Mutations in a helical minibinder modelled against a bacterial methyl-accepting chemotaxis protein

The starting design was an 88-residue minibinder of two helices, which lay along the helices of its target, a bacterial methyl-accepting chemotaxis protein.

Target sequence: MHAVEALNQQAEKVEEIISLVSDIAEQTNLLTLNASIEAARAGEHGKGFAVVADEVRKLADESSKAVQGVRDLIQNIQSEVGNVVSNIESQVKAASDDLPKRRKQAKCLQLWKVLFK

Starting binder sequence: SSSSEGKSVDEQLEEGKAFLRKERSKLRIAQKLLKAAAAKVIADLKKEVATDKEFAKEEGEALADVLANLDQLSAFLDEKEEKVEEMD

Co-folded model of the target and the binder:
């Protein structure tokens, strides 16, 4: 069960990094929008600047989408693992009076629920 | 170009480009951090699924599909990283 505990800690670390990337992407998007406006005001002199500003802004948009995709996938994984734990818990409950094998499975499920919640 | 009381238009544009390259570098570093963290989660989940697949055969298939989507996302982030490095 050490692997499940480590997995939960890694999921929390990923969420912190998601928040960091999201903040940087949002800030970059806003700054490059302003840069695009200033490039338009510079006319001919601003054309190269405008191209770079637009490419960086598009990258910030793509980074925001990637962050949300990772967040959604991690949430789905946590939900699917929760469903697996629930299904086994129901099977163990239905066979509650049985052999030490069932007791061992129930003990493993309790550890999973504590660590993975 | 002229100097002093304000920077010339050319100087302002070069400073703007340098600023945008710095922001691009921040995004590259951030994307690399996200990729590394997602890869760690992928590796840990694959190990957990392999250990416990005998009790969750059908749920194991659902987890494998999600892990495949994480691999796709990792490849997507690699592609975007390469495109940023090709800019300028």
């Amino acid at each position: 069960m050490h692997a499940v505990e480590a997995l939960n800690q890694q999921a929390e670390k990923v969420e912190e990094i998601i928040s960091l990337v999201s903040d940087i992407a949002e800030q970059t998007n806003l700054l490059t929008l302003n840069a695009s406006i200033e490039a338009a005001r510079a006319g001919e002199h601003g054309k190269g600047f405008a191209v770079v500003a637009d490419e960086v802004r598009k990258l910030a948009d793509e980074s925001s989408k990637a962050v949300q995709g990772v967040r959604d996938l991690i949430q789905n994984i946590q939900s699917e693992v929760g469903n697996v734990v629930s299904n086994i818990e129901s099977q163990v409950k239905a066979a509650s009076d049985d052999l030490p094998k069932r007791r061992k499975q129930a003990k493993c499920l309790q550890l999973w629920k504590v660590l993975f919640k | 170009s002229s100097s002093s009381e304000g920077k010339s238009v050319d100087e302002q544009l070069e400073e703007g480009k340098a600023f945008l390259r710095k922001e691009r570098s921040k995004l590259r570093i951030a994307q690399k951090l996200l990729k590394a963290a997602a890869a760690k989660v992928i590796a840990d989940l694959k190990k957990e699924v392999a250990t416990d697949k005998e009790f969750a055969k059908e749920e194991g298939e659902a987890l494998a599909d999600v892990l495949a989507n994480l691999d796709q996302l990792s490849a997507f982030l690699d592609e975007k990283e390469e495109k940023v490095e090709e800019m300028d």

The first helix made most of the contacts, with binder Leu13, Leu20, Leu27 and Leu34 following a largely nonpolar strip from target Phe49 to Val70. The second helix reached target Glu62, Ala66, Leu73 and Ile77. All structures and outcomes here were computed by structure prediction, and none was confirmed by experiment. Each candidate was made from, and compared with, the best design so far, called the parent.

The first candidate changed lysine 17 to arginine and phenylalanine 76 to leucine, and it scored below the parent. Binder Lys17 had rested on target Gly48 and Phe49, and binder Phe76 on target Ala66. The candidate could not be placed reliably on the target, so the responsible mutation was unknown.

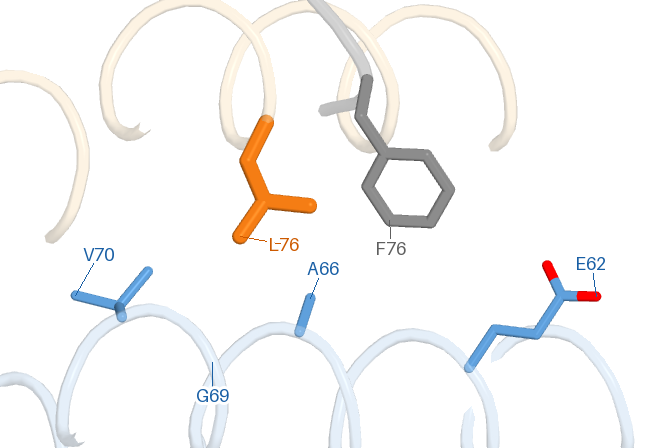
Phenylalanine 76 to leucine near target Glu62, Ala66 and Val70, with the old side chain gray, the new one orange and target residues blue, as in all close-ups. Here and below, any dashes link polar atoms that lie close in one sampled model; a bond that most other predictions lack is treated as absent in the text.

Leucine 20 to glycine, together with alanine 37 to valine, was computed to be unfavorable, and the binding mode became uncertain. Binder Leu20 had packed against target Phe49, Val52 and Ala53, whereas binder Ala37 only grazed target Val14 and Ile17. Glycine removes a nonpolar side chain and tends to destabilize helices, making it the likelier cause, although valine may have contributed.

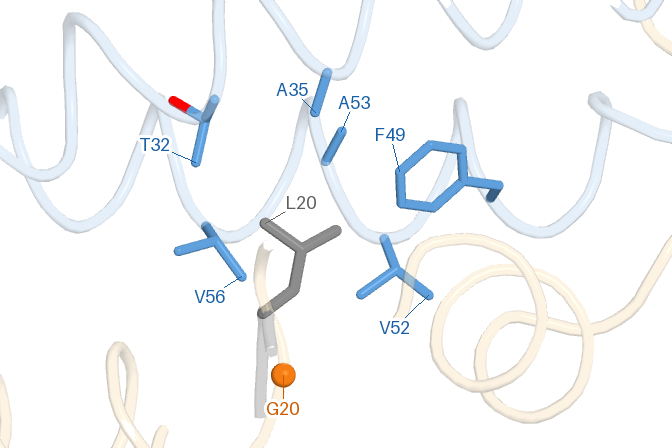
Leucine 20 to glycine, laid onto the parent's pose, near target Phe49, Val52 and Ala53.

With valine 66 changed to glutamine, predicted affinity was far higher. The valine had scarcely reached target Ile77; the glutamine hydrogen-bonded to target Gln91 and packed against target Ile88 and Gln105. The pose also shifted: binder Leu70 and Leu73 left their former partners, binder Leu34 gained target Ile18 and Ala66, and binder Ala38 met target Val70. The longer, polar side chain may have favored this new arrangement. This candidate became the parent.

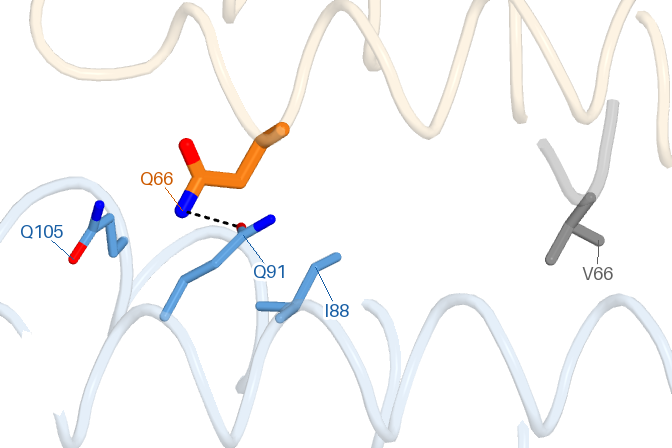
Valine 66 to glutamine, with the old binder laid onto the new pose, near target Ile88, Gln91 and Gln105.

Changing leucine 27 to alanine and alanine 38 to leucine was expected to hurt greatly. Binder Leu27 had been nestled among target Ile24, Ala25, Thr28, Leu59 and Ala60, and binder Ala38 lay against target Val70. No dependable complex emerged. A cavity at the first site or crowding at the second could have been responsible.

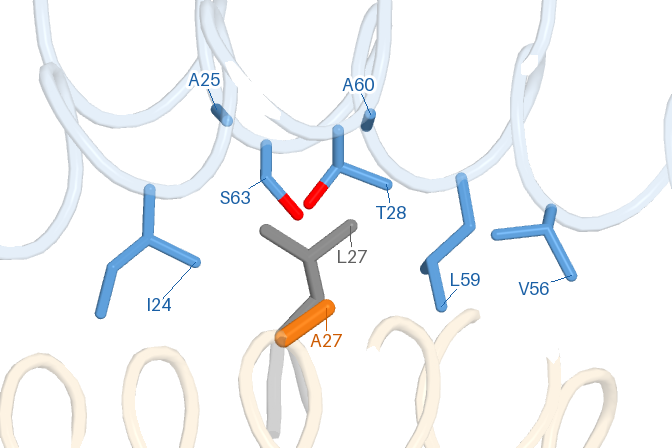
Leucine 27 to alanine among target Ile24, Ala25, Thr28, Leu59 and Ala60.

The candidate combining aspartate 52 to arginine with lysine 57 to glutamate scored above the parent. Binder residue 52 traded a hydrogen bond to target Trp112 for packing against it, which suits arginine's long side chain. Binder residue 57 had no persistent partner in either form, and binder Asp65 lost contact with target Gln91. Only residue 52 acted directly at the interface, but the two effects were not separated. Both mutations were carried forward.

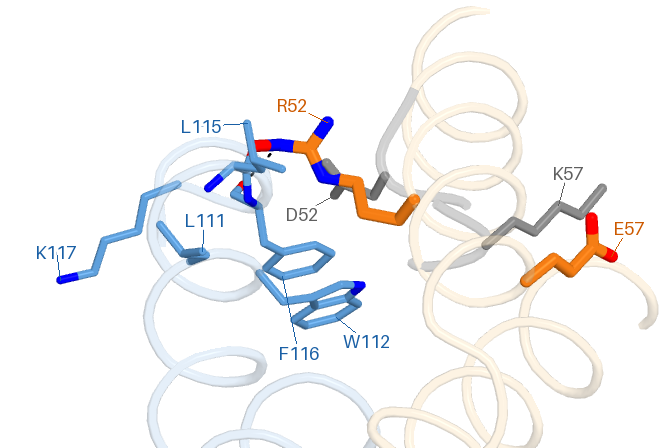
Aspartate 52 to arginine and lysine 57 to glutamate, with target Leu111, Trp112, Leu115 and Phe116.

Leucine 63 to phenylalanine was computed to be favorable. In the loop between the binder's helices, the leucine had only brushed target Cys108, while the ring packed on both Cys108 and Lys107, apparently covering surface that leucine could not. Binder Phe55 also gained target Leu111, and binder Asp65 regained target Gln91. This became the new parent.

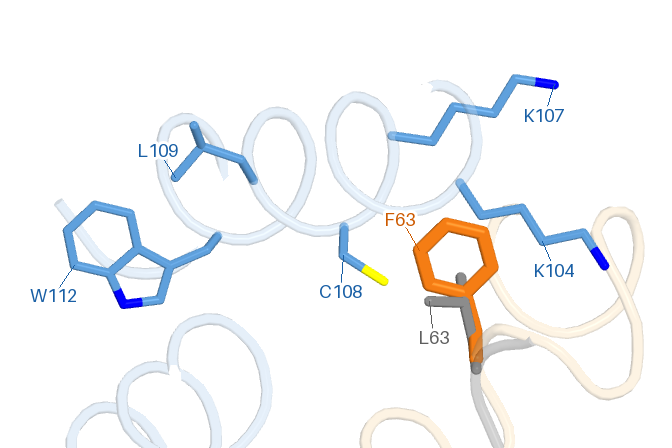
Leucine 63 to phenylalanine beside target Lys107 and Cys108.

Predicted affinity was lower after aspartate 10 was changed to lysine. The aspartate, early in the first helix, had hydrogen-bonded to target His45. Lysine, which cannot accept a hydrogen bond when charged, found no lasting partner. Binder Phe63 also lost target Lys107, and new packing around target Trp112 evidently did not compensate.

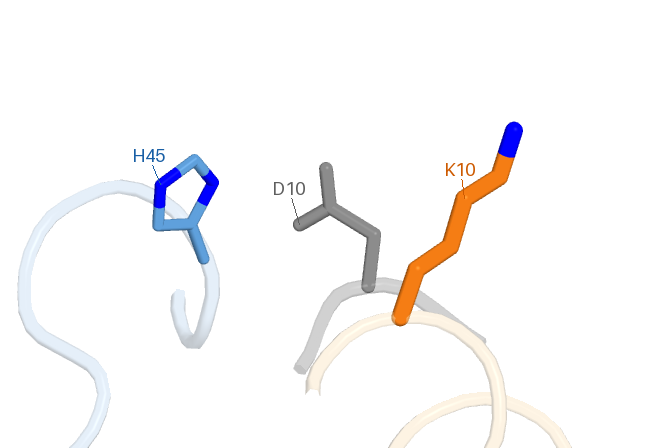
Aspartate 10 to lysine near target His45.

Lysine 40 to leucine scored about level with the parent and was not retained. Both side chains only skimmed target Gln10, so the leucine presumably had little surface to bury.

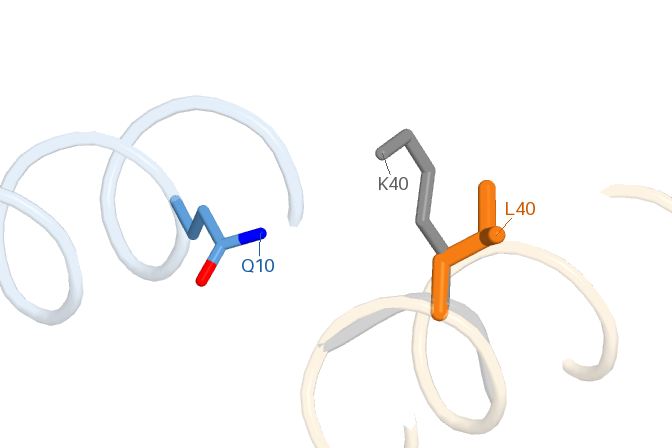
Lysine 40 to leucine near target Gln10.

Aspartate 65 to histidine was expected to hurt. Both residues packed against target Gln91 from the second helix, and a close approach of like charges, binder Asp88 and target Glu62, disappeared. These contacts did not explain the decline.

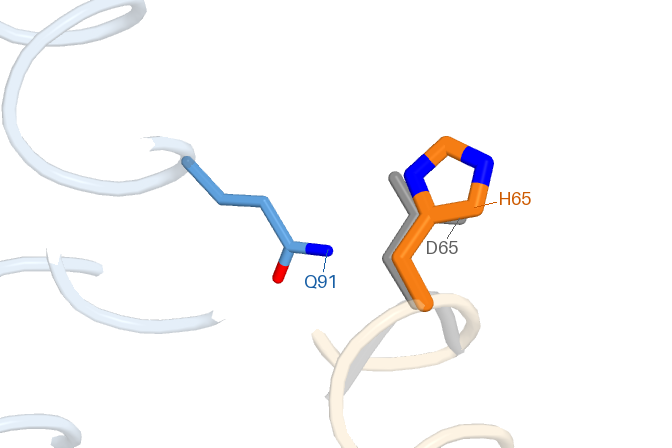
Aspartate 65 to histidine beside target Gln91.

Changing leucine 13 to histidine left predicted affinity essentially unchanged. The leucine had packed on target Ala42, His45 and Phe49. Histidine kept Phe49 and hydrogen-bonded to target Glu38 and the backbone of His45, but binder Asp10 lost its hydrogen bond and binder Leu20 lost target Phe49. Gains and losses seemed to cancel, and the parent was kept.

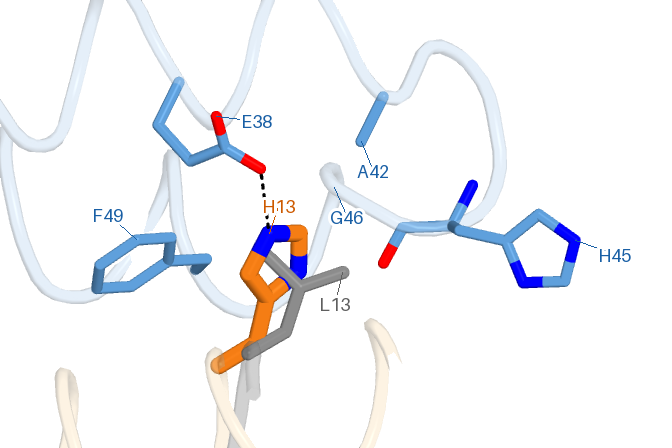
Leucine 13 to histidine among target Glu38, Ala42, His45 and Phe49.

Arginine 28 to histidine, paired with phenylalanine 63 to asparagine, scored below the parent. Binder residue 28 stayed against target Leu59, but the small, polar asparagine lost target Lys107 and hardly reached Cys108. Binder Gln66 also lost its hydrogen bond to target Gln91. The result fitted the earlier benefit of a ring at position 63, although the histidine may have shared the blame.

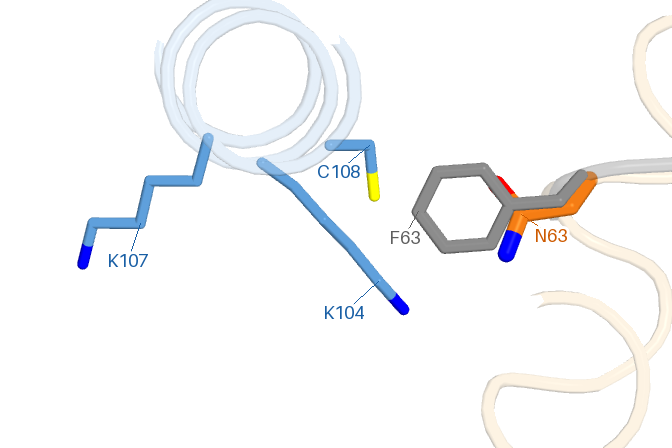
Phenylalanine 63 to asparagine near target Lys104, Lys107 and Cys108.

Alanine 62 to tryptophan was computed to be strongly unfavorable. This loop alanine had lightly touched target Lys104 and Cys108, whereas tryptophan packed on target Lys101, Lys104 and Gln105. Meanwhile binder Phe63, Gln66 and Leu73 lost packing on target Lys107, Gln91 and Val81, respectively. The bulky ring probably made its contacts at the expense of more useful ones.

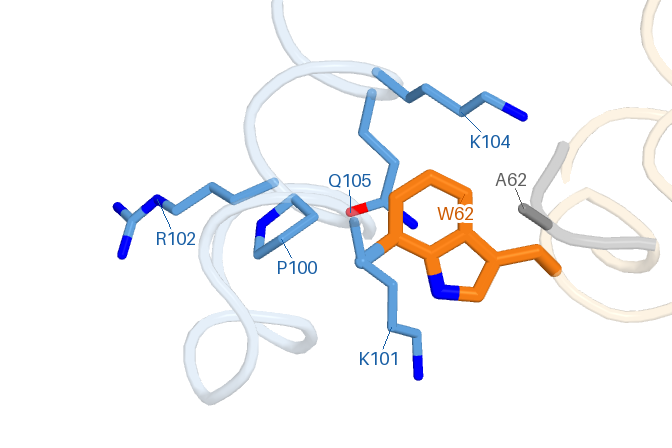
Alanine 62 to tryptophan near target Lys101, Lys104 and Gln105.

For leucine 70 to lysine, predicted affinity was far lower. The leucine, on the second helix, had packed against target Leu115 and Phe116, and with lysine the binder had no well-defined position. Burying a charge against such nonpolar side chains is costly and probably accounted for the loss.

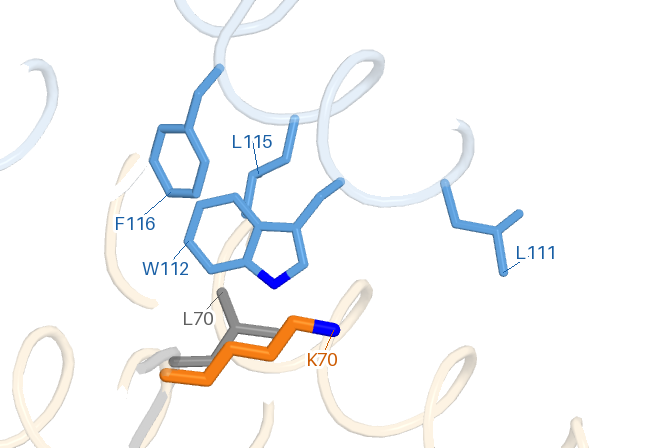
Leucine 70 to lysine near target Leu115 and Phe116.

Lysine 40 to tyrosine scored far below the parent. Tyrosine made the same marginal contact with target Gln10 as lysine and leucine had, yet binder Arg21, Glu23 and Val41 lost target Val52, Leu31 and Gln10, respectively. The ring may have disturbed the seating of the first helix, but its own contacts gave no explanation.

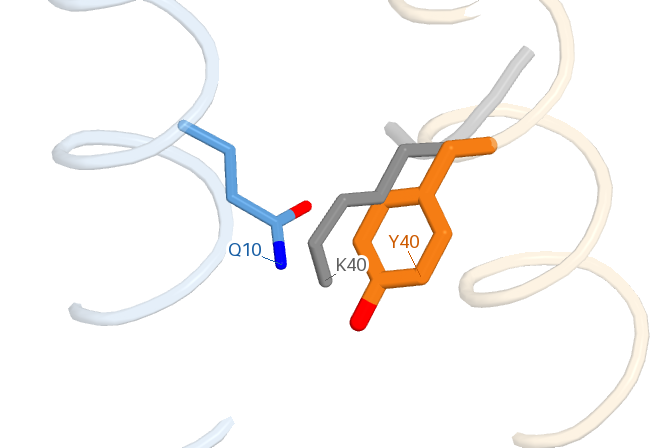
Lysine 40 to tyrosine near target Gln10.

Together, alanine 62 to leucine and phenylalanine 76 to arginine were expected to hurt. Binder Phe76 had covered target Asn76, Ile77 and Glu80; arginine formed a salt bridge with Glu80 but gave up the others. Binder Leu62 barely reached target Gln105, and binder Phe63, Asp65 and Gln66 each lost packing. Either the missing ring or added bulk in the loop could have been the cause.

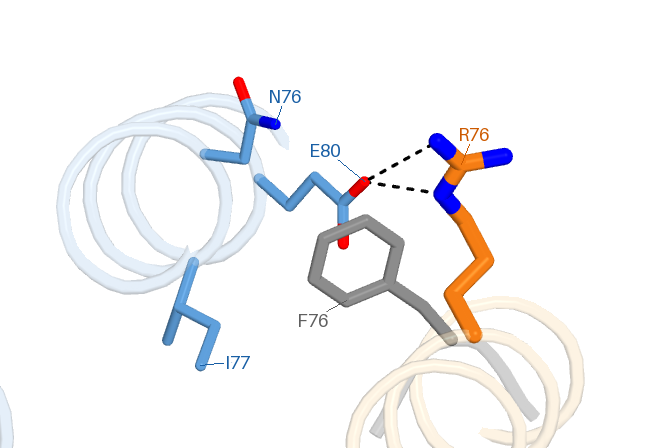
Phenylalanine 76 to arginine beside target Asn76, Ile77 and Glu80.

Aspartate 88 to proline was computed to be neutral and was not adopted. At the binder's C-terminus, it replaced a like-charge approach to target Glu62 with packing. Binder Glu59 gained a salt bridge to target Lys104, while binder Phe63 lost target Lys107. The repulsion may have cost little at a chain end.

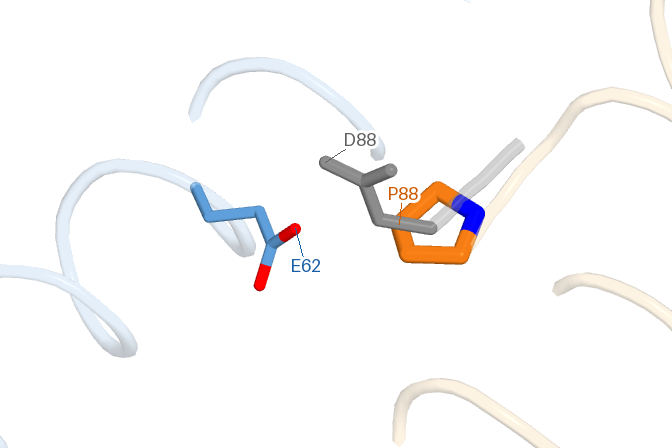
Aspartate 88 to proline beside target Glu62.

Glutamate 23 to leucine gave lower predicted affinity. The glutamate had lain against target Leu31, whereas leucine packed on target Thr28. Further back along the helix, binder Leu13, Lys17 and Arg21 lost target Ala42, Gly48 and Val52, respectively, suggesting that this segment sat less well despite the more hydrophobic residue.

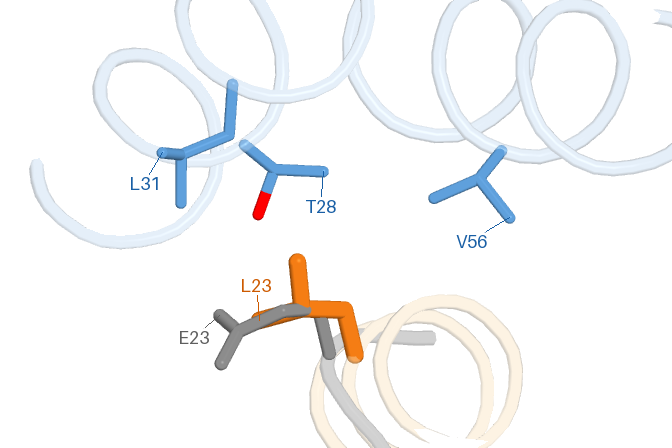
Glutamate 23 to leucine near target Thr28 and Leu31.

The candidate carrying arginine 24 to lysine and valine 41 to leucine scored on a par with the parent, which was retained. Lysine preserved the salt bridge to target Glu55 and the packing on target Val56 and Leu59. Leucine kept target Gln10 and exchanged Ile74 for Ala11, Val14 and Phe116. Losses elsewhere, including binder Phe55 on target Leu111, may have offset that wider reach.

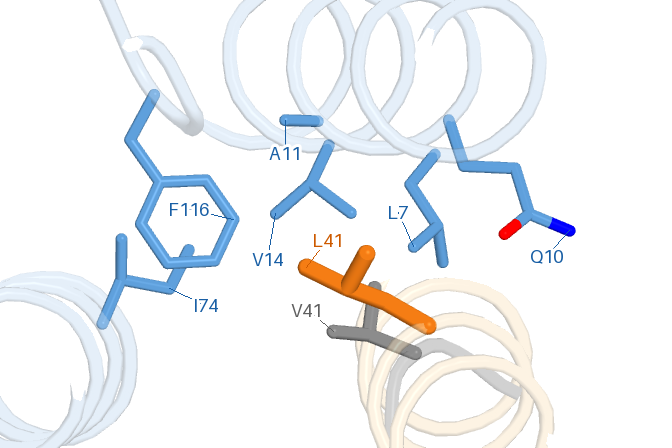
Valine 41 to leucine among target Gln10, Ala11, Val14, Ile74 and Phe116.

Arginine 52 to lysine was expected neither to help nor to hurt, and it was not kept. In this comparison the arginine lay on target Val114 and Leu115, rather than Trp112 as earlier. Lysine packed on target Leu115 and Phe116 and hydrogen-bonded to the backbone of Leu115. Either long, basic side chain appeared to suit the site.

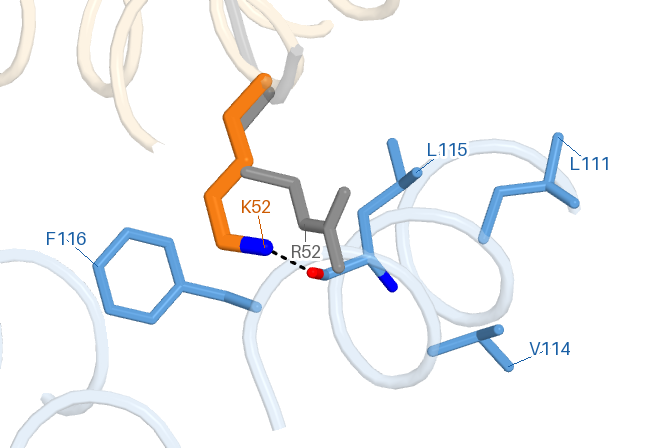
Arginine 52 to lysine near target Val114, Leu115 and Phe116.

The best design overall carried valine 66 to glutamine, aspartate 52 to arginine, lysine 57 to glutamate and leucine 63 to phenylalanine. It scored far above the starting design, and its interface was predicted with confidence.

Final binder sequence: SSSSEGKSVDEQLEEGKAFLRKERSKLRIAQKLLKAAAAKVIADLKKEVATRKEFAEEEGEAFADQLANLDQLSAFLDEKEEKVEEMD

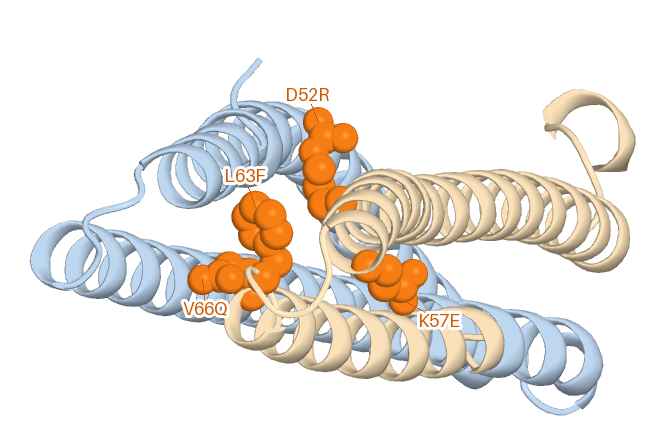
The final complex, with the target pale blue, the binder pale orange and side chains that differ from the start as orange spheres.

The predictions favored a binder that laid nonpolar side chains along this target's helices and added a few well-placed polar contacts. Binder Leu20, Leu27 and Leu34 covered the strip from target Phe49 through Leu59 to Val70, and binder Phe76 lay over target Ile77, although Leu34 was never varied and the others changed only in paired mutations. Single mutations supported leucine at binder position 70 against target Leu115 and Phe116, an aromatic ring at 63 against target Lys107 and Cys108, glutamine at 66 hydrogen-bonding to target Gln91, and aspartate at 10 facing target His45. Arginine or lysine served at binder position 52, and aspartate at 65 and glutamate at 23 were preferred to the one alternative tried at each.

The predictions disfavored a positive charge at binder position 70 or 10, large rings at 62 or 40, and combinations that shortened the leucines at 20 or 27. New contacts made by a mutated side chain brought no predicted benefit when established contacts were lost elsewhere.